Minibinder edits against the helix and strand face of NDUFA2

The binder covered a helix, a neighbouring strand edge and adjoining loops on the NDUFA2/B8 subunit of NADH:ubiquinone oxidoreductase from Moesziomyces. This surface mixed charged side chains with a small hydrophobic patch. All structures and binding effects described here were computed, and none was measured.

Target sequence: MSANALTRAFPKALKEVRLHLCQTGQASAGARKFLESNYKPIKQSNPDVPFLVREASGTPARAFARFERGVEKRVELDGLSSADVEKKIGELLSSSA

Starting 75-residue minibinder: GPDEPYLRISIERDEEDDEVEAWFYLQRGDERELLMLLPAKTYEQAREKAREVARKYREKGYRYIVYVDGEEIDD

The predicted pose of the binder on its target:
């Protein structure tokens, strides 16, 4: 069992997380597995940070993080394994100086 | 029409922690937005929670469809 950034309190500067994926496509399979495994722990650890999930046919898997002062960052997740999705999203959300 | 939004409720067992979970989406055509996840101890408890949320959405004018392990049920 590894403790990762997703099971810890997010930085206060992080205001919103969005995840887009295709509900059926193989290229989103890793993102779907990530969502199924991590949504509950994320919400339990960070109930006040919106974690918005949108699923649509043909949508490439992507995650977006919105921080204070209008800063937004994005990562492409299409085709990645669930472990790589977890790593990339963890890095996206762990904004540190 | 076919793009009218509805509440989609998926009840499934989480294989990782052996809990039953109700996933609630606002579905429009081939798109959907996750609204919430409610955990439960049993399928029966999950269906009760689903009915309560569904009732609130029906009061707002939405129809709803419930799936259990991928199969639409008459709830």
């Amino acid at each position: 069992m590894s403790a990762n950034a997703l099971t810890r309190a997010f930085p206060k500067a992080l205001k919103e997380v969005r995840l887009h994926l295709c509900q059926t496509g193989q290229a989103s399979a890793g993102a779907r597995k990530f969502l199924e495994s991590n949504y509950k722990p994320i919400k339990q650890s960070n109930p006040d940070v919106p974690f918005l999930v949108r699923e649509a046919s043909g949508t490439p898997a992507r995650a977006f993080a919105r921080f204070e002062r209008g800063v937004e960052k994005r990562v492409e997740l299409d085709g990645l394994s669930s472990a790589d999705v977890e790593k990339k999203i963890g890095e996206l959300l762990s904004s540190s100086a | 029409g076919p793009d009218e939004p509805y509440l989609r409720i998926s009840i499934e067992r989480d294989e990782e922690d052996d809990e039953v979970e109700a996933w609630f989406y606002l579905q429009r055509g081939d798109e959907r937005e996750l609204l919430m996840l409610l955990p439960a101890k049993t399928y029966e408890q999950a269906r009760e929670k689903a009915r309560e949320v569904a009732r609130k959405y029906r009061e707002k004018g939405y129809r709803y469809i419930v799936y259990v392990d991928g199969e639409e049920i008459d709830d």

Each step edited the baseline, the best design up to that point, and was compared with it. Edits always name binder residues.

The first step combined D17E and E19Y, at two loop acids that each formed a salt bridge with target K40. The variant was predicted to bind far worse. The model could not place it reliably, perhaps because one charge was gone and the other sat on a longer side chain.

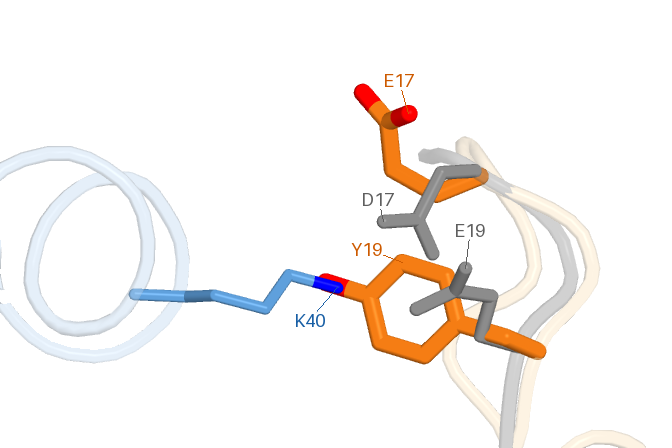
D17E and E19Y overlaid on the baseline pose near target K40, with old side chains gray, new ones orange and target residues blue. Dashes in these pictures mark polar contacts in a single prediction; some don't hold up in repeat predictions, and the text doesn't count them.

Next came W23K with E31R. On the binder's second strand, W23 had rested against target L35, E36 and Y39; on its third, E31 had paired with target R54 and touched A56. Predicted affinity fell steeply, and no dependable binding mode emerged. Losing the aromatic surface or setting arginine against arginine could each have been responsible.

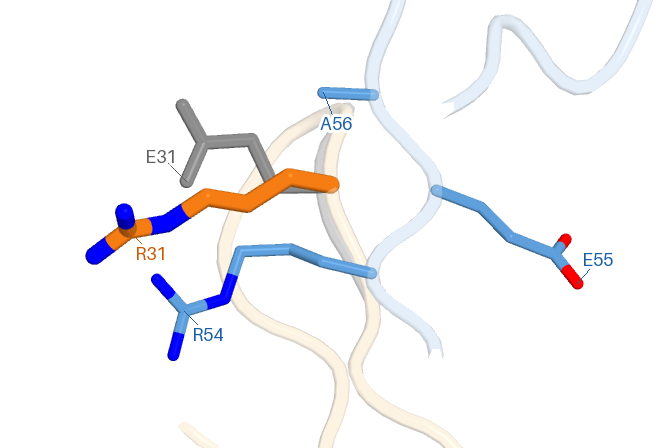
E31R beside target R54, E55 and A56.

E16K and D30P changed two loops. Binder E16 had formed a salt bridge with target K33 and a hydrogen bond with S37, while D30 used its backbone to bond with target Q23 and S57. This pair was much less likely to bind, by the model, and its position was uncertain. Proline lacks an amide hydrogen and restricts the backbone, which may have disrupted the bonds at position 30.

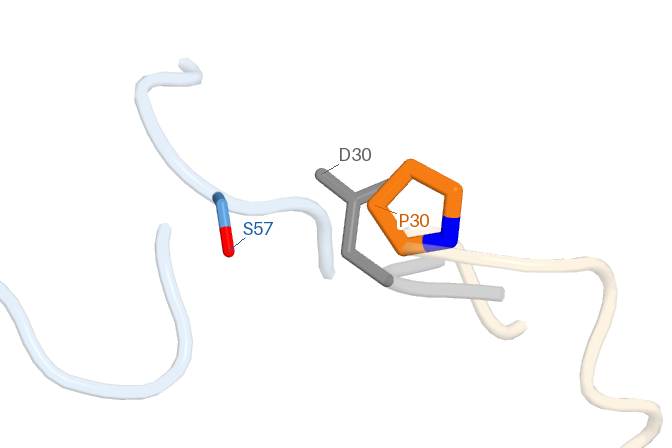
D30P next to target S57.

E16K was then tried alone, again replacing the partner of target K33 and S37. Predicted affinity stayed about level, and the baseline was kept. The lysine made no lasting contact, suggesting that the glutamate's bonds were dispensable and that D30P drove the previous loss.

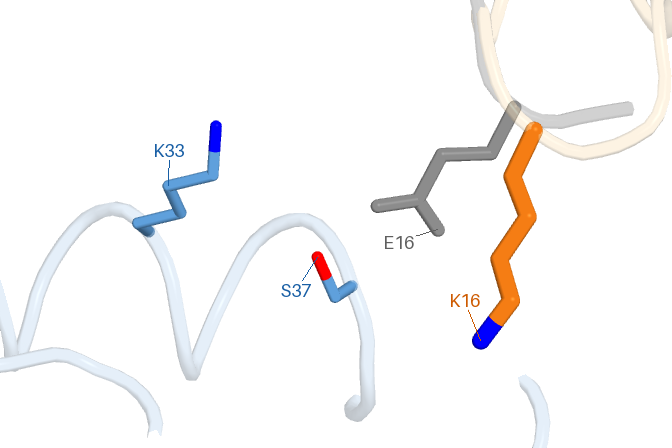
E16K near target K33 and S37.

E19D shortened a partner of target K40, and R32E accompanied it. Binder R32, on the third strand, had held target E55 through both backbone hydrogen bonding and a salt bridge. The edits were expected to reduce affinity greatly. No reliable complex was found; repulsion from target E55 was plausible, though the shorter acid may also have mattered.

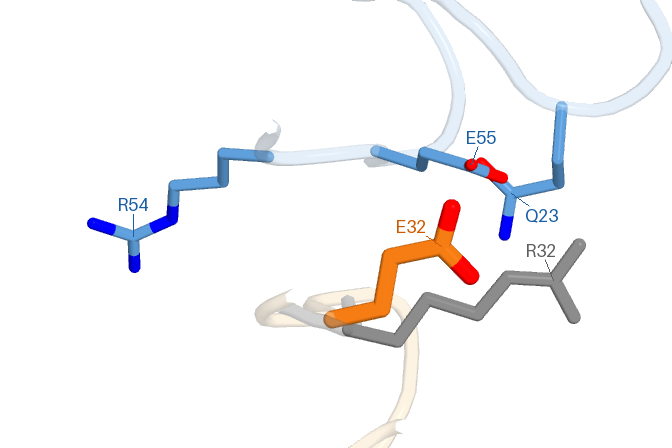
R32E overlaid on the baseline pose, with target Q23, R54 and E55.

The following step paired E19R, reversing a charge beside target K40, with Y25W, replacing a second-strand tyrosine that hydrogen-bonded to target E55. It was predicted to bind worse. Binder R19 found no stable partner, and W25 lay against target V53 and E55 without the hydrogen bond. Binder E33 gained a salt bridge to target R54, but binder W23 lost touch with target Y39. The lost interactions apparently outweighed the new ones.

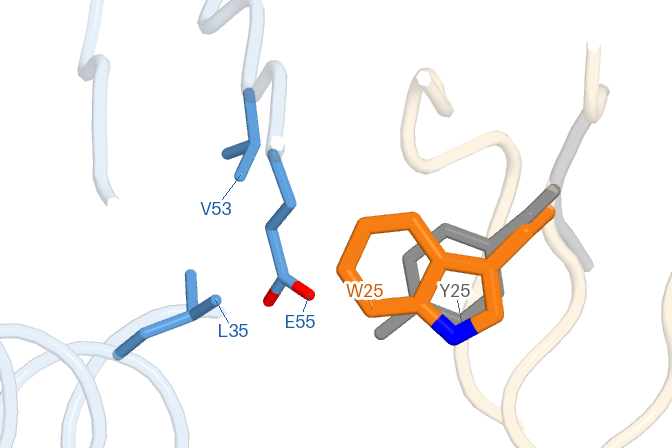
Y25W with target L35, V53 and E55.

E19D returned with R32M, again altering the salt bridges to target K40 and E55. Predicted affinity fell, and the model left the binder's placement unresolved. Methionine kept much of arginine's length but could not pair with an acid, one possible cause.

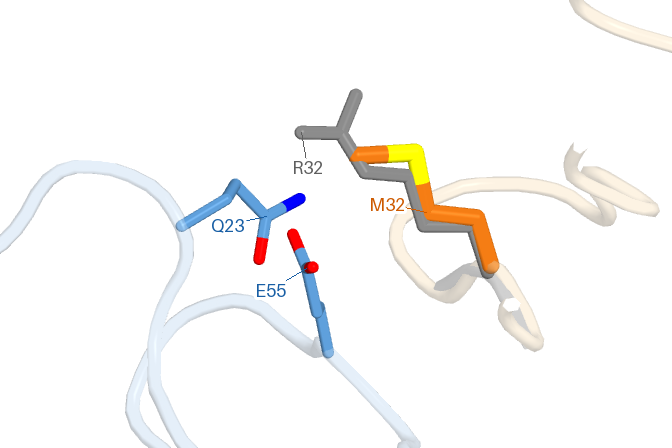
R32M overlaid on the baseline pose beside target Q23 and E55.

R32L then changed the partner of target E55 on its own. The design was far less likely to bind, by the model, and had no convincing pose. Leucine could still offer backbone hydrogen bonds, so the arginine side chain itself seemed to matter.

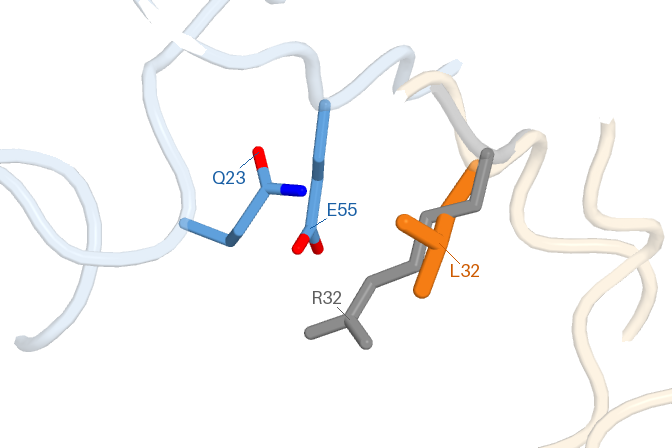
R32L near target Q23 and E55, overlaid on the baseline pose.

D30W put a large aromatic in the loop that met target Q23 and S57. This edit was expected to reduce affinity sharply. With no trustworthy structure to inspect, crowding and an altered loop shape both remained possible.

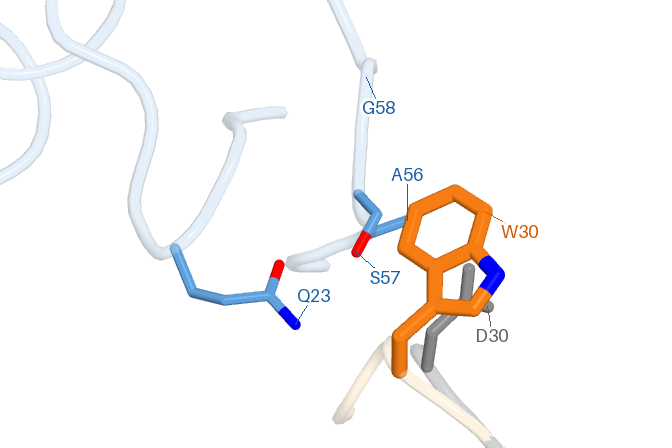
D30W overlaid on the baseline pose among target Q23, A56, S57 and G58.

R32K and L34W changed the third strand together. Binder R32 had gripped target E55, and L34 had nestled against target Y39 and V53 while bonding to the V53 backbone. The variant was predicted to bind much worse and could not be docked with confidence. Keeping a positive charge was not enough in this pair; lysine's shorter reach or tryptophan's bulk may have interfered.

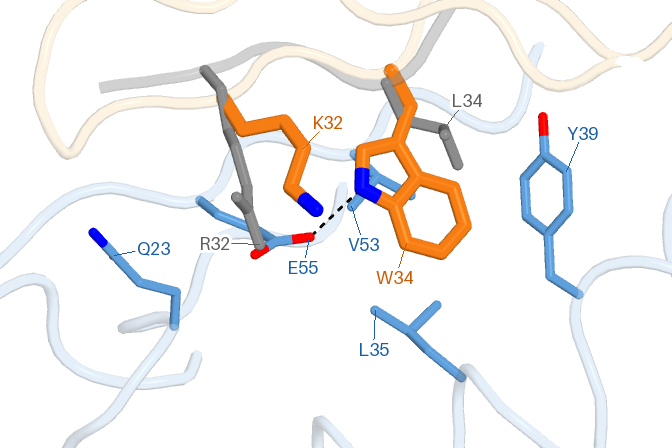
R32K and L34W with target Q23, L35, Y39, V53 and E55.

D30A trimmed the loop residue beside target Q23 and S57. Predicted affinity dropped heavily, again without a settled pose. Since proline, tryptophan and alanine had all fared badly here, aspartate may have helped shape the turn that presented its backbone to the target.

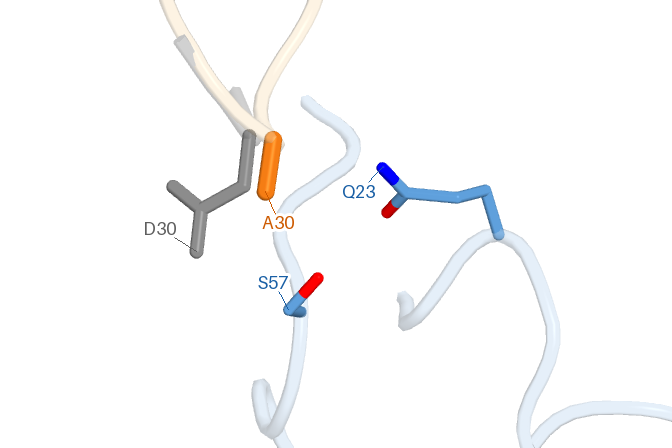
D30A overlaid on the baseline pose by target Q23 and S57.

L37A shortened a third-strand leucine that leaned on target Y39. It was predicted to bind worse. Alanine still touched that ring, but binder D17 lost its salt bridge to target K40. The smaller side chain probably gave this side of the interface less support.

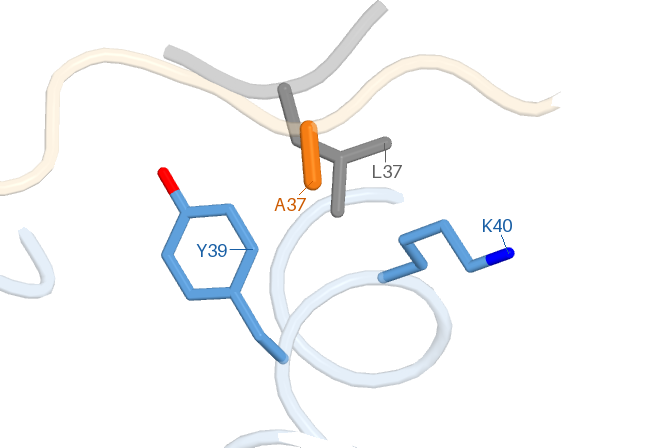
L37A beside target Y39 and K40.

E21N neutralized a second-strand acid that had formed a salt bridge with target K40. Predicted affinity rose greatly, and this design became the baseline. The asparagine hydrogen-bonded to target K40, and binder L37 now touched that lysine too. Binder E15 gained a salt bridge to target K33, and binder E33 replaced E31 as the partner of target R54. Relieving a crowd of acids around one lysine may have let the binder settle more closely.

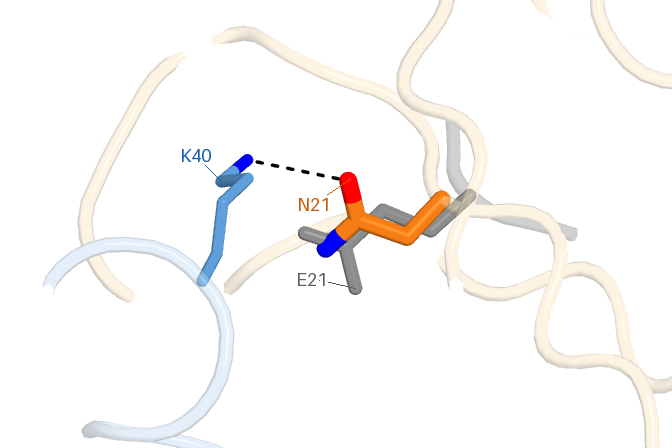
E21N next to target K40.

On that baseline, R32F replaced the arginine paired with target E55. The variant was much less likely to bind, by the model, which gave it no reliable position. As with the other replacements here, the loss of arginine's long, charged bridge was a likely cause.

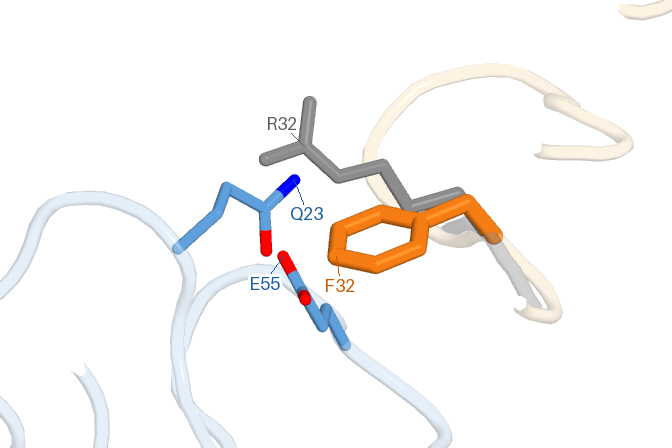
R32F overlaid on the baseline pose, alongside target Q23 and E55.

W23Y reduced the size of the aromatic covering target L35, E36 and Y39. It was expected to reduce affinity by a wide margin. Tyrosine only grazed target E36, while binder E15 lost its bridge to target K33 and binder E16 stopped resting on target S37. Tryptophan's broader ring system seemed necessary to span this patch.

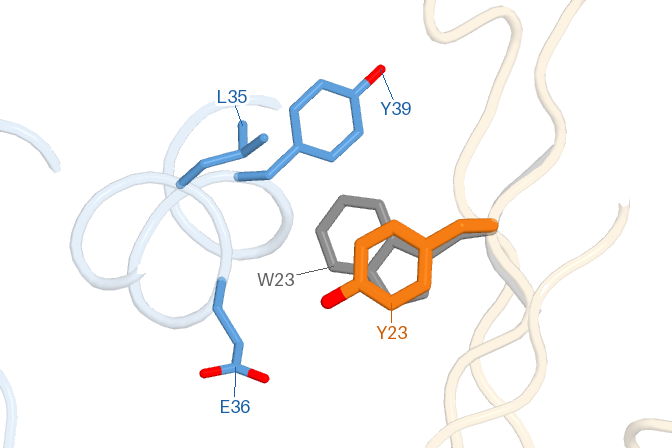
W23Y against target L35, E36 and Y39.

E16K was revisited together with E31M. By then, binder E16 was hydrogen-bonded to target S37, and E31 touched only target A56. The pair was predicted to bind better and was carried forward as the baseline. The lysine bonded to the backbone of target S37, and the methionine lay along target R54 and A56. Neither old acid had still held a salt bridge, so the exchange probably cost little. Credit could not be divided, because E16K had been isolated only on the earlier baseline.

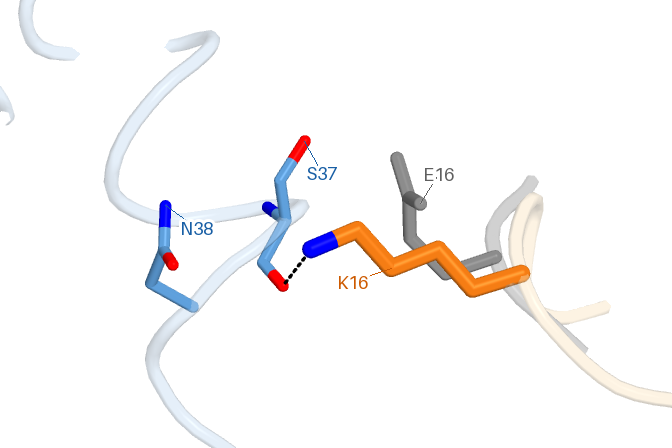
E16K with target S37 and N38.

E19I then put a hydrophobic side chain in place of a loop acid paired with target K40. Predicted affinity fell a long way. Isoleucine made no persistent contact, binder D14 lost its own bridge to target K40, and binder K16 came away from target S37. The glutamate had probably helped hold the whole loop against the helix.

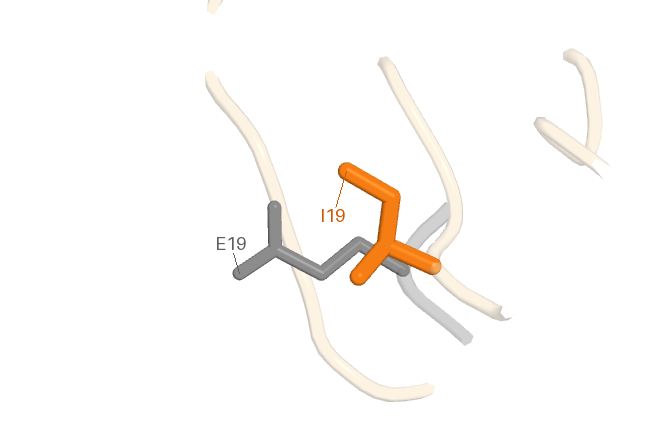
E19I, with the old binder laid onto the new pose.

K16S and L34W altered the residue bonded to target S37 and the leucine against target Y39 and V53. This design was predicted to bind far worse. Serine kept no regular contact. Binder W34 retained leucine's contacts, reached target L35 and hydrogen-bonded to E55, but binder W23 lost target L35 and E36, and binder Y25 lost its bond to target E55. The new ring seemed to displace its neighbours, although K16S may have contributed.

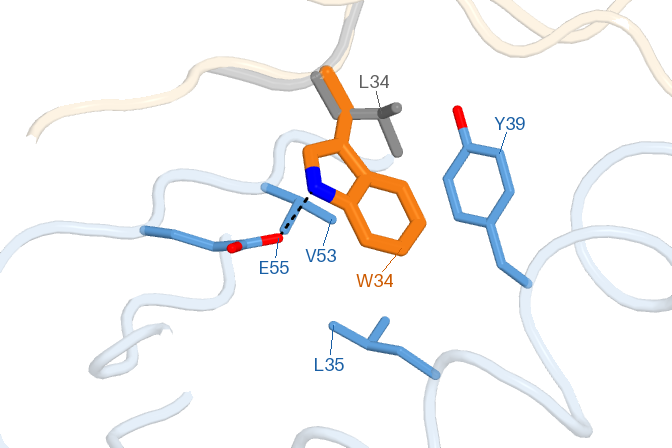
L34W among target L35, Y39, V53 and E55.

The best design overall carried E21N, E16K and E31M. It had a confidently modelled interface and was predicted to bind far better than the start.

Final sequence: GPDEPYLRISIERDEKDDEVNAWFYLQRGDMRELLMLLPAKTYEQAREKAREVARKYREKGYRYIVYVDGEEIDD

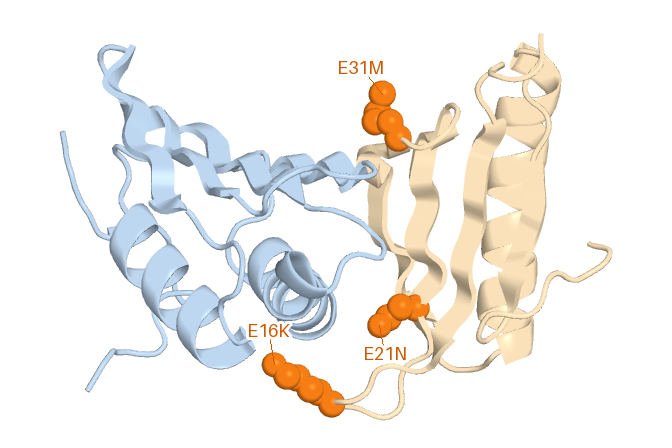
The final complex, with the target pale blue, the binder pale orange and side chains changed from the start as orange spheres.

For this target, the predictions favored a binder strand running along target V53 to S57, with aspartate in the loop at binder position 30, arginine at 32 facing target E55, and leucine at 34. The patch around target L35 and Y39 was best served by tryptophan at binder position 23, supported by leucine at 37. Binder Y25 supplied a further bond to target E55, though it was never edited alone. Around target K40, the model preferred loop acids, notably binder E19, beside a neutral asparagine at 21. Lysine at binder position 16 and methionine at 31 were favored as a pair. The predictions argued against replacing binder D30 or R32, shrinking W23 or L37, or removing the charge at 19 and, less certainly, against enlarging L34.